# Redesigning a minibinder for NAD(P)H-dependent oxidoreductase subunit E

The target is NAD(P)H-dependent oxidoreductase subunit E from Eubacteriales.

Target sequence: MKRLQVQVCACNKCIMMGAMEIMENIESLKKLKVQLRLQTQIDLIMDKKICGDLSDDAAPVVIINDEVIEQATPEIVMEKIVKLTQRK

Starting binder: QNSSSVAAIRDFIKIFKRMVKRAKKTGNPRSKRAVARLIRLLISIIAEAPTTPEEEEALEELEELLRFLEAA

Computed backbone of the complex, before any changes:
Amino acid sequence: MKRLQVQVCACNKCIMMGAMEIMENIESLKKLKVQLRLQTQIDLIMDKKICGDLSDDAAPVVIINDEVIEQATPEIVMEKIVKLTQRK
Amino acid sequence: QNSSSVAAIRDFIKIFKRMVKRAKKTGNPRSKRAVARLIRLLISIIAEAPTTPEEEEALEELEELLRFLEAA
Repeated sequence: MKRLQVQVCACNKCIMMGAMEIMENIESLKKLKVQLRLQTQIDLIMDKKICGDLSDDAAPVVIINDEVIEQATPEIVMEKIVKLTQRK
Repeated sequence: QNSSSVAAIRDFIKIFKRMVKRAKKTGNPRSKRAVARLIRLLISIIAEAPTTPEEEEALEELEELLRFLEAA
């Protein structure tokens, strides 16, 4: 079974820049995975240190497996998750 | 008739409507391209199997949403 790790930064600046909306969209996607033929387990991780030493301009930060997404939006994150989890 | 599948599609349409509104308001080209790809993906998934009238209505709504996203 494939697993996808999605890490969303929960520090104050990332939250203010929309990290919670990103989280909500990922939770909605997990409810709908059968209908989209998503057979990969999504492991969602929240941590205040995800952005690490990245500048304030990088917020919000999301890491999908090893790919760092700066200035993430719900649209960008959702599309990448679906693309990576779609059954082939 | 699969009411659980139709309910899921309608939830995605609600999500996509918010995404399109946000992407148009901000003018973020990365977000516009991302949500357009998501809409097209859902359209293709629905169209892979025989559709019900409810799914055909969803397809029309998704296509209208995509036209709205791409309008100037």

Every structure and binding outcome here comes from computation rather than experiment.

Trial 1. From what the model says, swapping the binder's alanine 8 to tryptophan and leucine 38 to isoleucine likely diminishes binding. In the parent, Ala8 rests against target Gln35, while Leu38 sits among target Met78, Glu79 and Val82. The variant cannot be placed reliably, so either the bulky ring or isoleucine's branch near the backbone could be spoiling the fit. The starting design remains the parent.

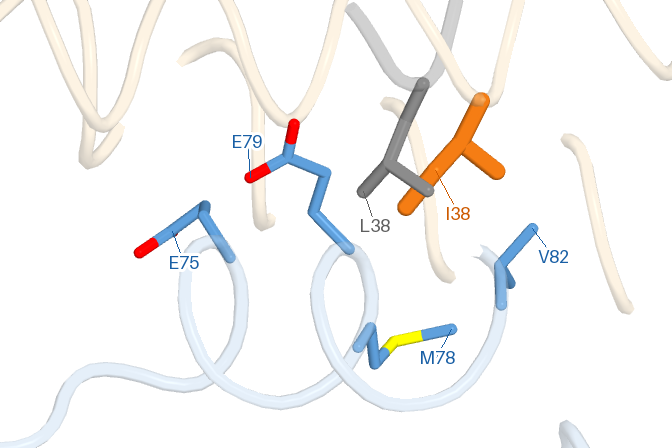
Leucine 38 (gray) to isoleucine (orange), with target Glu75, Met78, Glu79 and Val82 in blue. These views use one predicted model apiece and draw its polar contacts as dashes; the description keeps to bonds found in a majority of the models.

Trial 2. Looking at serine 31 to arginine with isoleucine 45 to glutamine, the predicted binding verdict is unfavorable. The parent's Ser31 hydrogen-bonds to target Thr73 and Glu75, and Ile45 meets target Leu36. Polar glutamine may be a poor partner for that leucine, but the variant's position is too uncertain to tell. The parent stays.

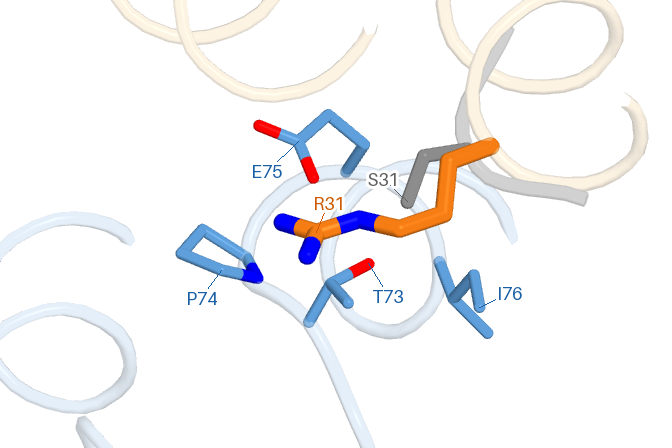
Serine 31 to arginine, overlaid on the parent's pose near target Thr73 and Glu75.

Trial 3. In silico, arginine 22 to histidine plus alanine 34 to histidine should lower affinity. The parent's Arg22 forms salt bridges with target Glu21 and Glu75, and Ala34 tucks against target Glu75, Ile76 and Glu79. A ring may not fit where a methyl group does, though no dependable structure emerges to separate the swaps. Neither is kept.

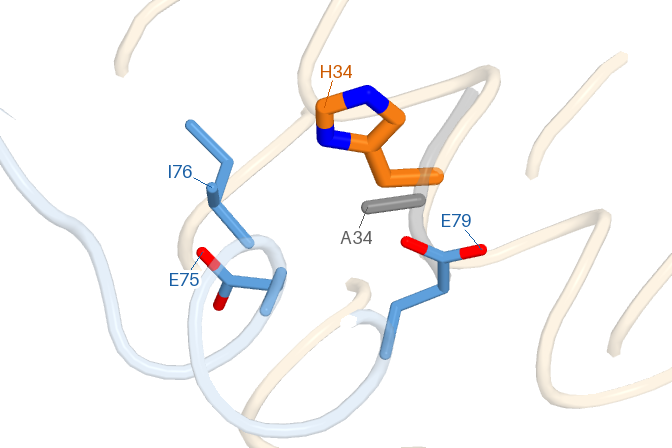
Alanine 34 to histidine, overlaid on the parent's pose near target Glu75, Ile76 and Glu79.

Trial 4. If the binder is given arginine 30 to leucine and leucine 38 to asparagine, it is predicted to bind far worse. The parent's Arg30 touches target Ile76, and Leu38 covers target Met78 and Val82, a greasy patch ill suited to an amide. The variant has no clear placement and is dropped. Both replacements for Leu38 accompany losses, which suggests it matters, though neither is tested alone.

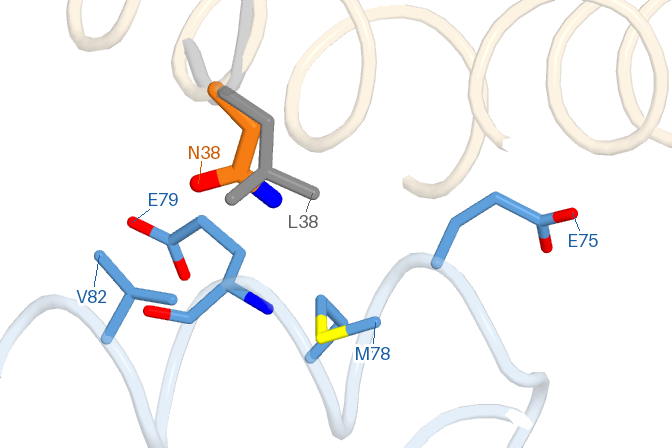
Leucine 38 to asparagine, overlaid on the parent's pose near target Met78, Glu79 and Val82.

Trial 5. Bearing serine 4 to aspartate and methionine 19 to glutamate, the binder is predicted to bind much less strongly. The parent's Ser4 only grazes target Gln35, whereas Met19 lies against target Glu75 and Met78. A new negative charge beside Glu75 is a plausible cause, although the model cannot settle on a bound arrangement. The parent is unchanged.

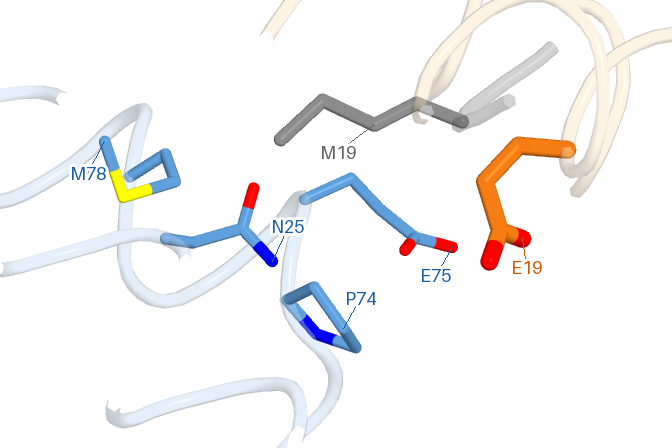
Methionine 19 to glutamate, with target Asn25, Pro74, Glu75 and Met78.

Trial 6. According to the model, serine 31 to leucine with valine 35 to lysine likely diminishes binding sharply. Both parent residues contact target Glu75. Leucine cannot make serine's side-chain hydrogen bonds, and lysine, despite its complementary charge, may be too long for valine's space. With no trustworthy complex these remain guesses, and both swaps are discarded.

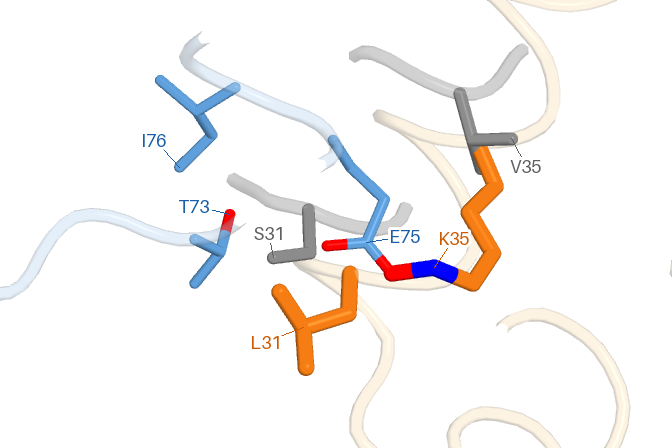
Serine 31 to leucine and valine 35 to lysine, with target Thr73, Glu75 and Ile76.

Trial 7. For alanine 8 to aspartate with serine 31 to arginine, the computed verdict is favorable. Asp8 adds a hydrogen bond to target Gln35, which alanine merely touches. Arg31 trades serine's hydrogen bonds for a salt bridge with target Glu75 while leaning on Thr73. The binder also shifts, moving its Leu41 from target Gln86 to Lys83. The same arginine appears in trial 2, so the accompanying swap evidently matters. This variant becomes the parent.

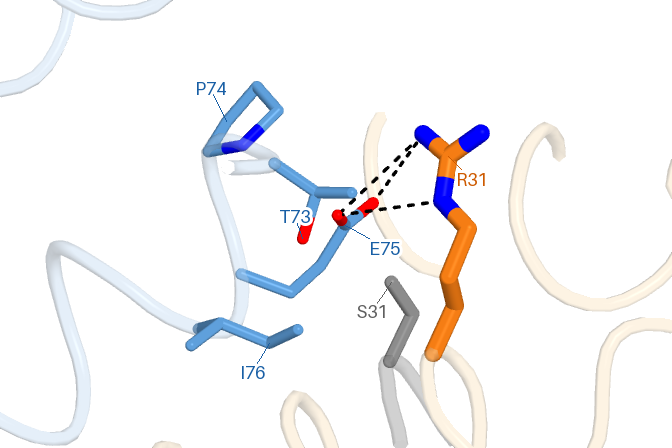
Serine 31 to arginine, with target Thr73, Pro74, Glu75 and Ile76.

Trial 8. In silico, arginine 30 to lysine plus isoleucine 46 to phenylalanine should raise affinity greatly. Neither residue at position 30 holds a steady target contact here. Phe46 meets target Leu36 as isoleucine does, and its broad ring may cover that nonpolar side chain better. Binder Phe12 also regains Leu36 and Asp8 reaches target Lys31, while binder Met19 loses target Asn25 and Met78. The credit cannot be divided, and both swaps enter the parent.

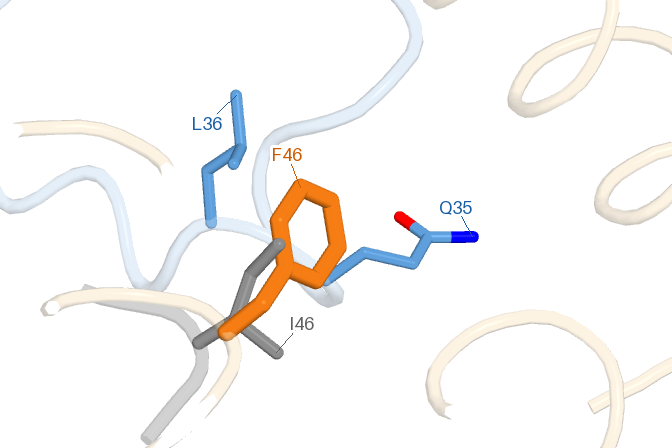
Isoleucine 46 to phenylalanine, with target Gln35 and Leu36.

Trial 9. Given isoleucine 15 to aspartate and arginine 37 to tyrosine, the binder is expected to bind worse. Asp15 still touches target Asn25, but offers less nonpolar surface. Tyr37 spreads across target Glu79, Val82 and Lys83, giving up arginine's salt bridge to Glu79, and binder Arg22 loses its bridge to target Glu75. Making the binder more negative may suit this glutamate-rich face poorly. The parent stays.

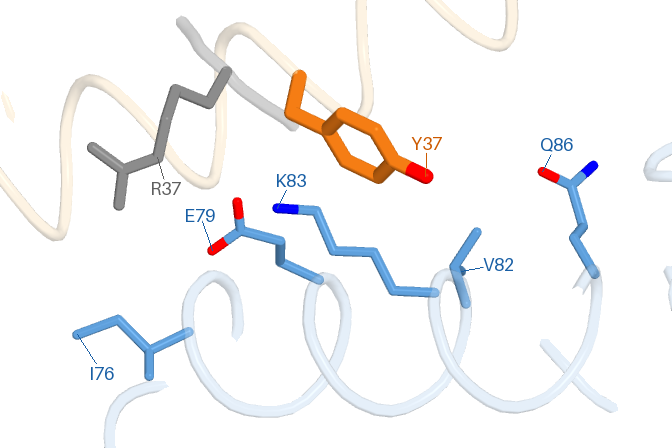
Binder arginine 37 to tyrosine, with target Glu79, Val82 and Lys83.

Trial 10. Bearing isoleucine 9 to leucine and glutamate 55 to glutamine, the binder is expected to bind with about the same strength. Leu9 keeps the contact with target Leu32 but lets go of Gln35, and binder position 55 now only brushes that glutamine. Those contacts may be dispensable, or offset by new ones elsewhere with target Ile76 and Val82. Neither swap is adopted.

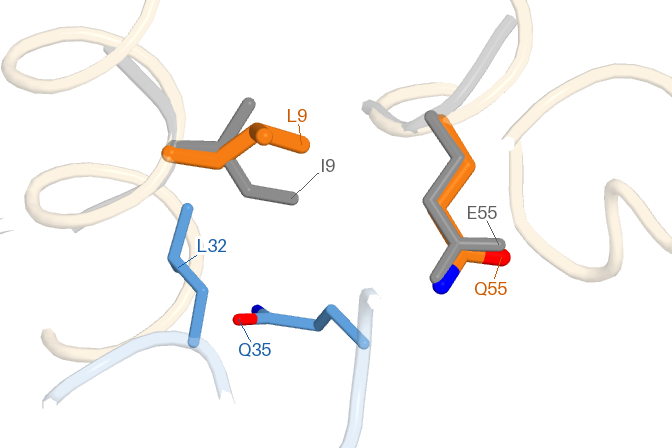
Isoleucine 9 to leucine and glutamate 55 to glutamine, with target Leu32 and Gln35.

Trial 11. From what the model says, aspartate 8 to glutamate with phenylalanine 46 to tyrosine likely weakens binding a great deal. Position 8 leaves target Lys31 to hydrogen-bond with Gln35, and position 46 exchanges its contact with target Leu36 for a hydrogen bond to the Gln35 backbone. Meanwhile binder Phe12 loses target Ser28 and Leu29, and binder Ile15 loses target Asn25. The new bonds apparently cannot repay the lost packing, and the parent stands.

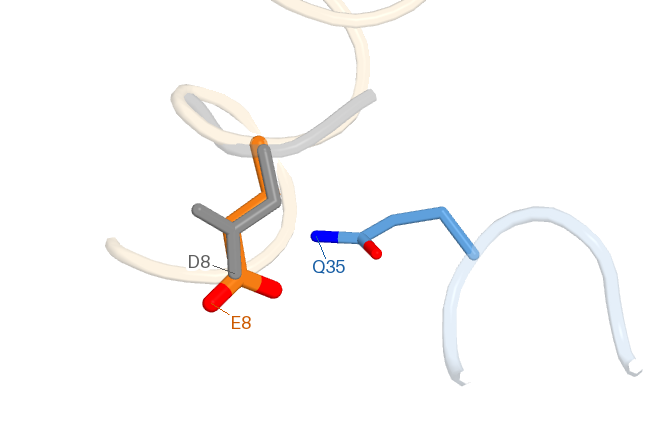
Aspartate 8 to glutamate near target Gln35, with the parent overlaid on the new pose.

Trial 12. Looking at arginine 22 to tyrosine with arginine 31 to glutamine, the predicted verdict is roughly neutral. Tyr22 gives up the salt bridges to target Glu21 and Glu75 and finds no lasting partner. Gln31 loses the bridge to Glu75 too, and only skims it. These charge pairs may contribute little, perhaps because water competes for them, but the contacts alone do not explain the result. The parent keeps both arginines.

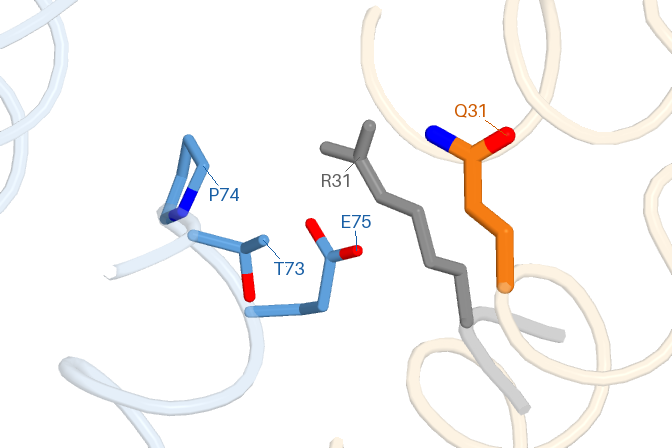
Arginine 31 to glutamine, with target Thr73, Pro74 and Glu75.

Trial 13. In silico, aspartate 8 to glutamate plus isoleucine 9 to asparagine should lower affinity steeply. Glu8 again leaves target Lys31 for a hydrogen bond to Gln35, and Asn9 loses isoleucine's hold on target Leu32. Binder Phe12 and Ile15 shed the same contacts as in trial 11. That repetition points to the longer acid disturbing how the first helix sits, although Glu8 is never tested alone. Both swaps are dropped.

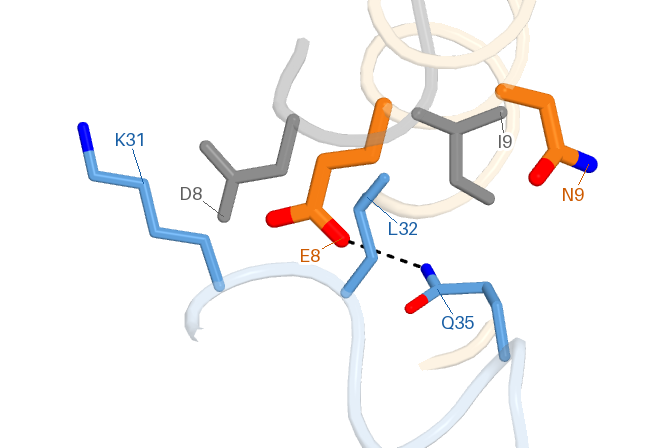
Aspartate 8 to glutamate and isoleucine 9 to asparagine, with target Lys31, Leu32 and Gln35.

Trial 14. If the binder is given phenylalanine 16 to glutamine and alanine 49 to valine, it is predicted to bind better. The parent's Phe16 hardly reaches target Met78, whereas Gln16 hydrogen-bonds to target Asn25. In a binder loop, the larger Val49 settles against target Arg37, which alanine only grazes. Binder Arg18 gains a salt bridge to target Glu24 as Arg22 loses one to Glu75. Either swap could help by making a marginal contact useful, and both join the parent.

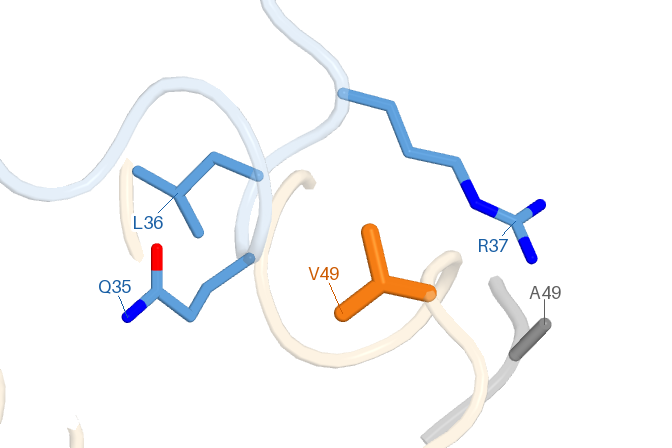
Alanine 49 to valine, with target Gln35, Leu36 and Arg37.

Trial 15. Bearing aspartate 11 to histidine and leucine 41 to methionine, the binder has essentially unchanged predicted strength. His11 makes only glancing contact with target Ser28, where aspartate has no regular partner. Met41 keeps target Val82 and trades Glu79 for Lys83, so another flexible nonpolar residue seems acceptable here. Binder Val49 slips off target Arg37. The parent is retained.

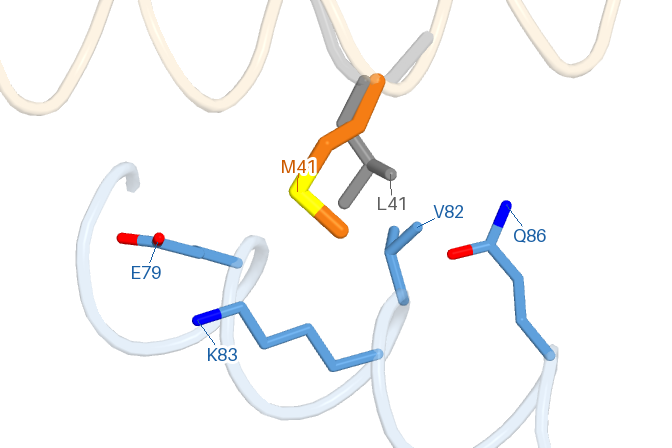
Leucine 41 to methionine, with target Glu79, Val82, Lys83 and Gln86.

Trial 16. By the model's account, isoleucine 15 to leucine with leucine 62 to phenylalanine likely has little effect on binding. Leu15 stays against target Asn25 but loses Glu24. Position 62, on the binder's third helix, has no consistent target contact with either side chain, which may explain its tolerance. Neither swap carries forward.

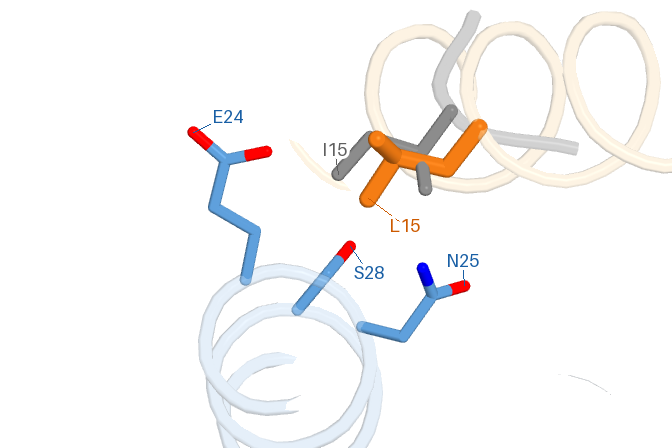
Isoleucine 15 to leucine, with target Glu24, Asn25 and Ser28.

Trial 17. For serine 5 to threonine with isoleucine 15 to leucine, the computed verdict is about neutral. Thr5, like serine, scarcely reaches target Gln35, and Leu15 this time keeps both target Glu24 and Asn25. Together with trial 16, this suggests that leucine and isoleucine serve about equally at position 15. The parent stays.

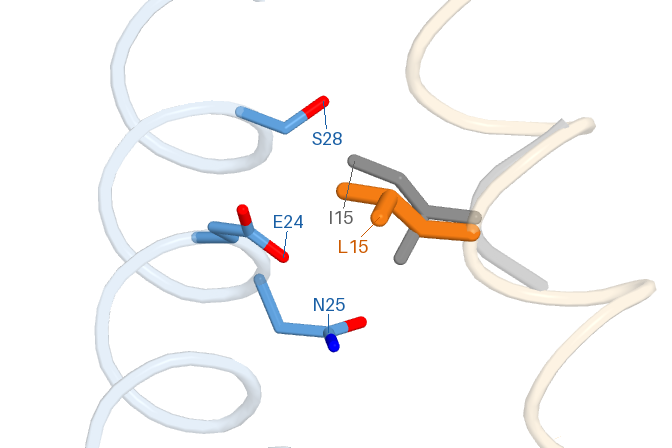
Isoleucine 15 to leucine, beside target Glu24, Asn25 and Ser28.

The best design overall is the one from trial 14, predicted to bind far better than the start. It carries Asp8 and Arg31 from trial 7, Lys30 and Phe46 from trial 8, and Gln16 and Val49 from trial 14.

Final binder: QNSSSVADIRDFIKIQKRMVKRAKKTGNPKRKRAVARLIRLLISIFAEVPTTPEEEEALEELEELLRFLEAA

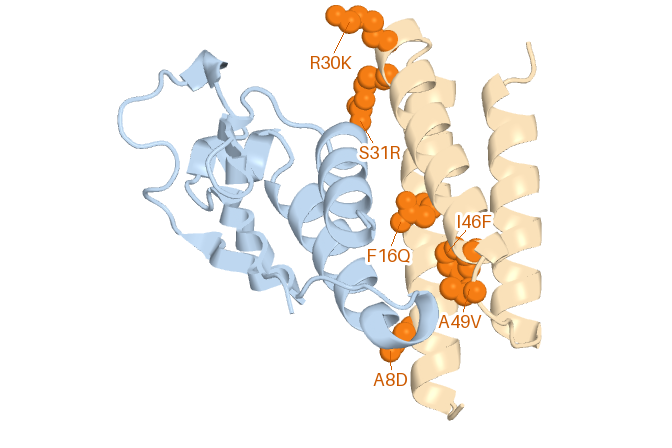
The final complex, with the target pale blue, the binder pale orange and side chains that differ from the start as orange spheres.

The predictions favor a binder that lays nonpolar side chains from two helices against the target. On the first helix, Phe12 covers target Ser28, Leu29 and Leu32, isoleucine or leucine at 15 meets Asn25, and Met19 lies against Pro74 and Glu75. On the second, compact Ala34 and Val35 fit beside target Glu75, Leu38 meets Met78, leucine or methionine at 41 meets Val82, and Ile45 and Phe46 share Leu36. The loop's Val49 extends this surface to target Arg37.

Around that packing, the favored design has a short acid at 8 near target Lys31 and an amide at 16 bonding to target Asn25. Binder arginines 18, 31 and 37 pair with target Glu24, Glu75 and Glu79, respectively, although the arginines at 22 and 31 can be replaced together at little predicted cost.

Because the swaps come in pairs, the warnings are inferences. The predictions lean against glutamate at binder position 8, acids at 15 or 19, larger residues at 34 or 35, replacing Leu38, and adding polar groups at 9, 45 or 46. Above all, they disfavor gaining a hydrogen bond at the expense of the packing around Phe12 and Ile15.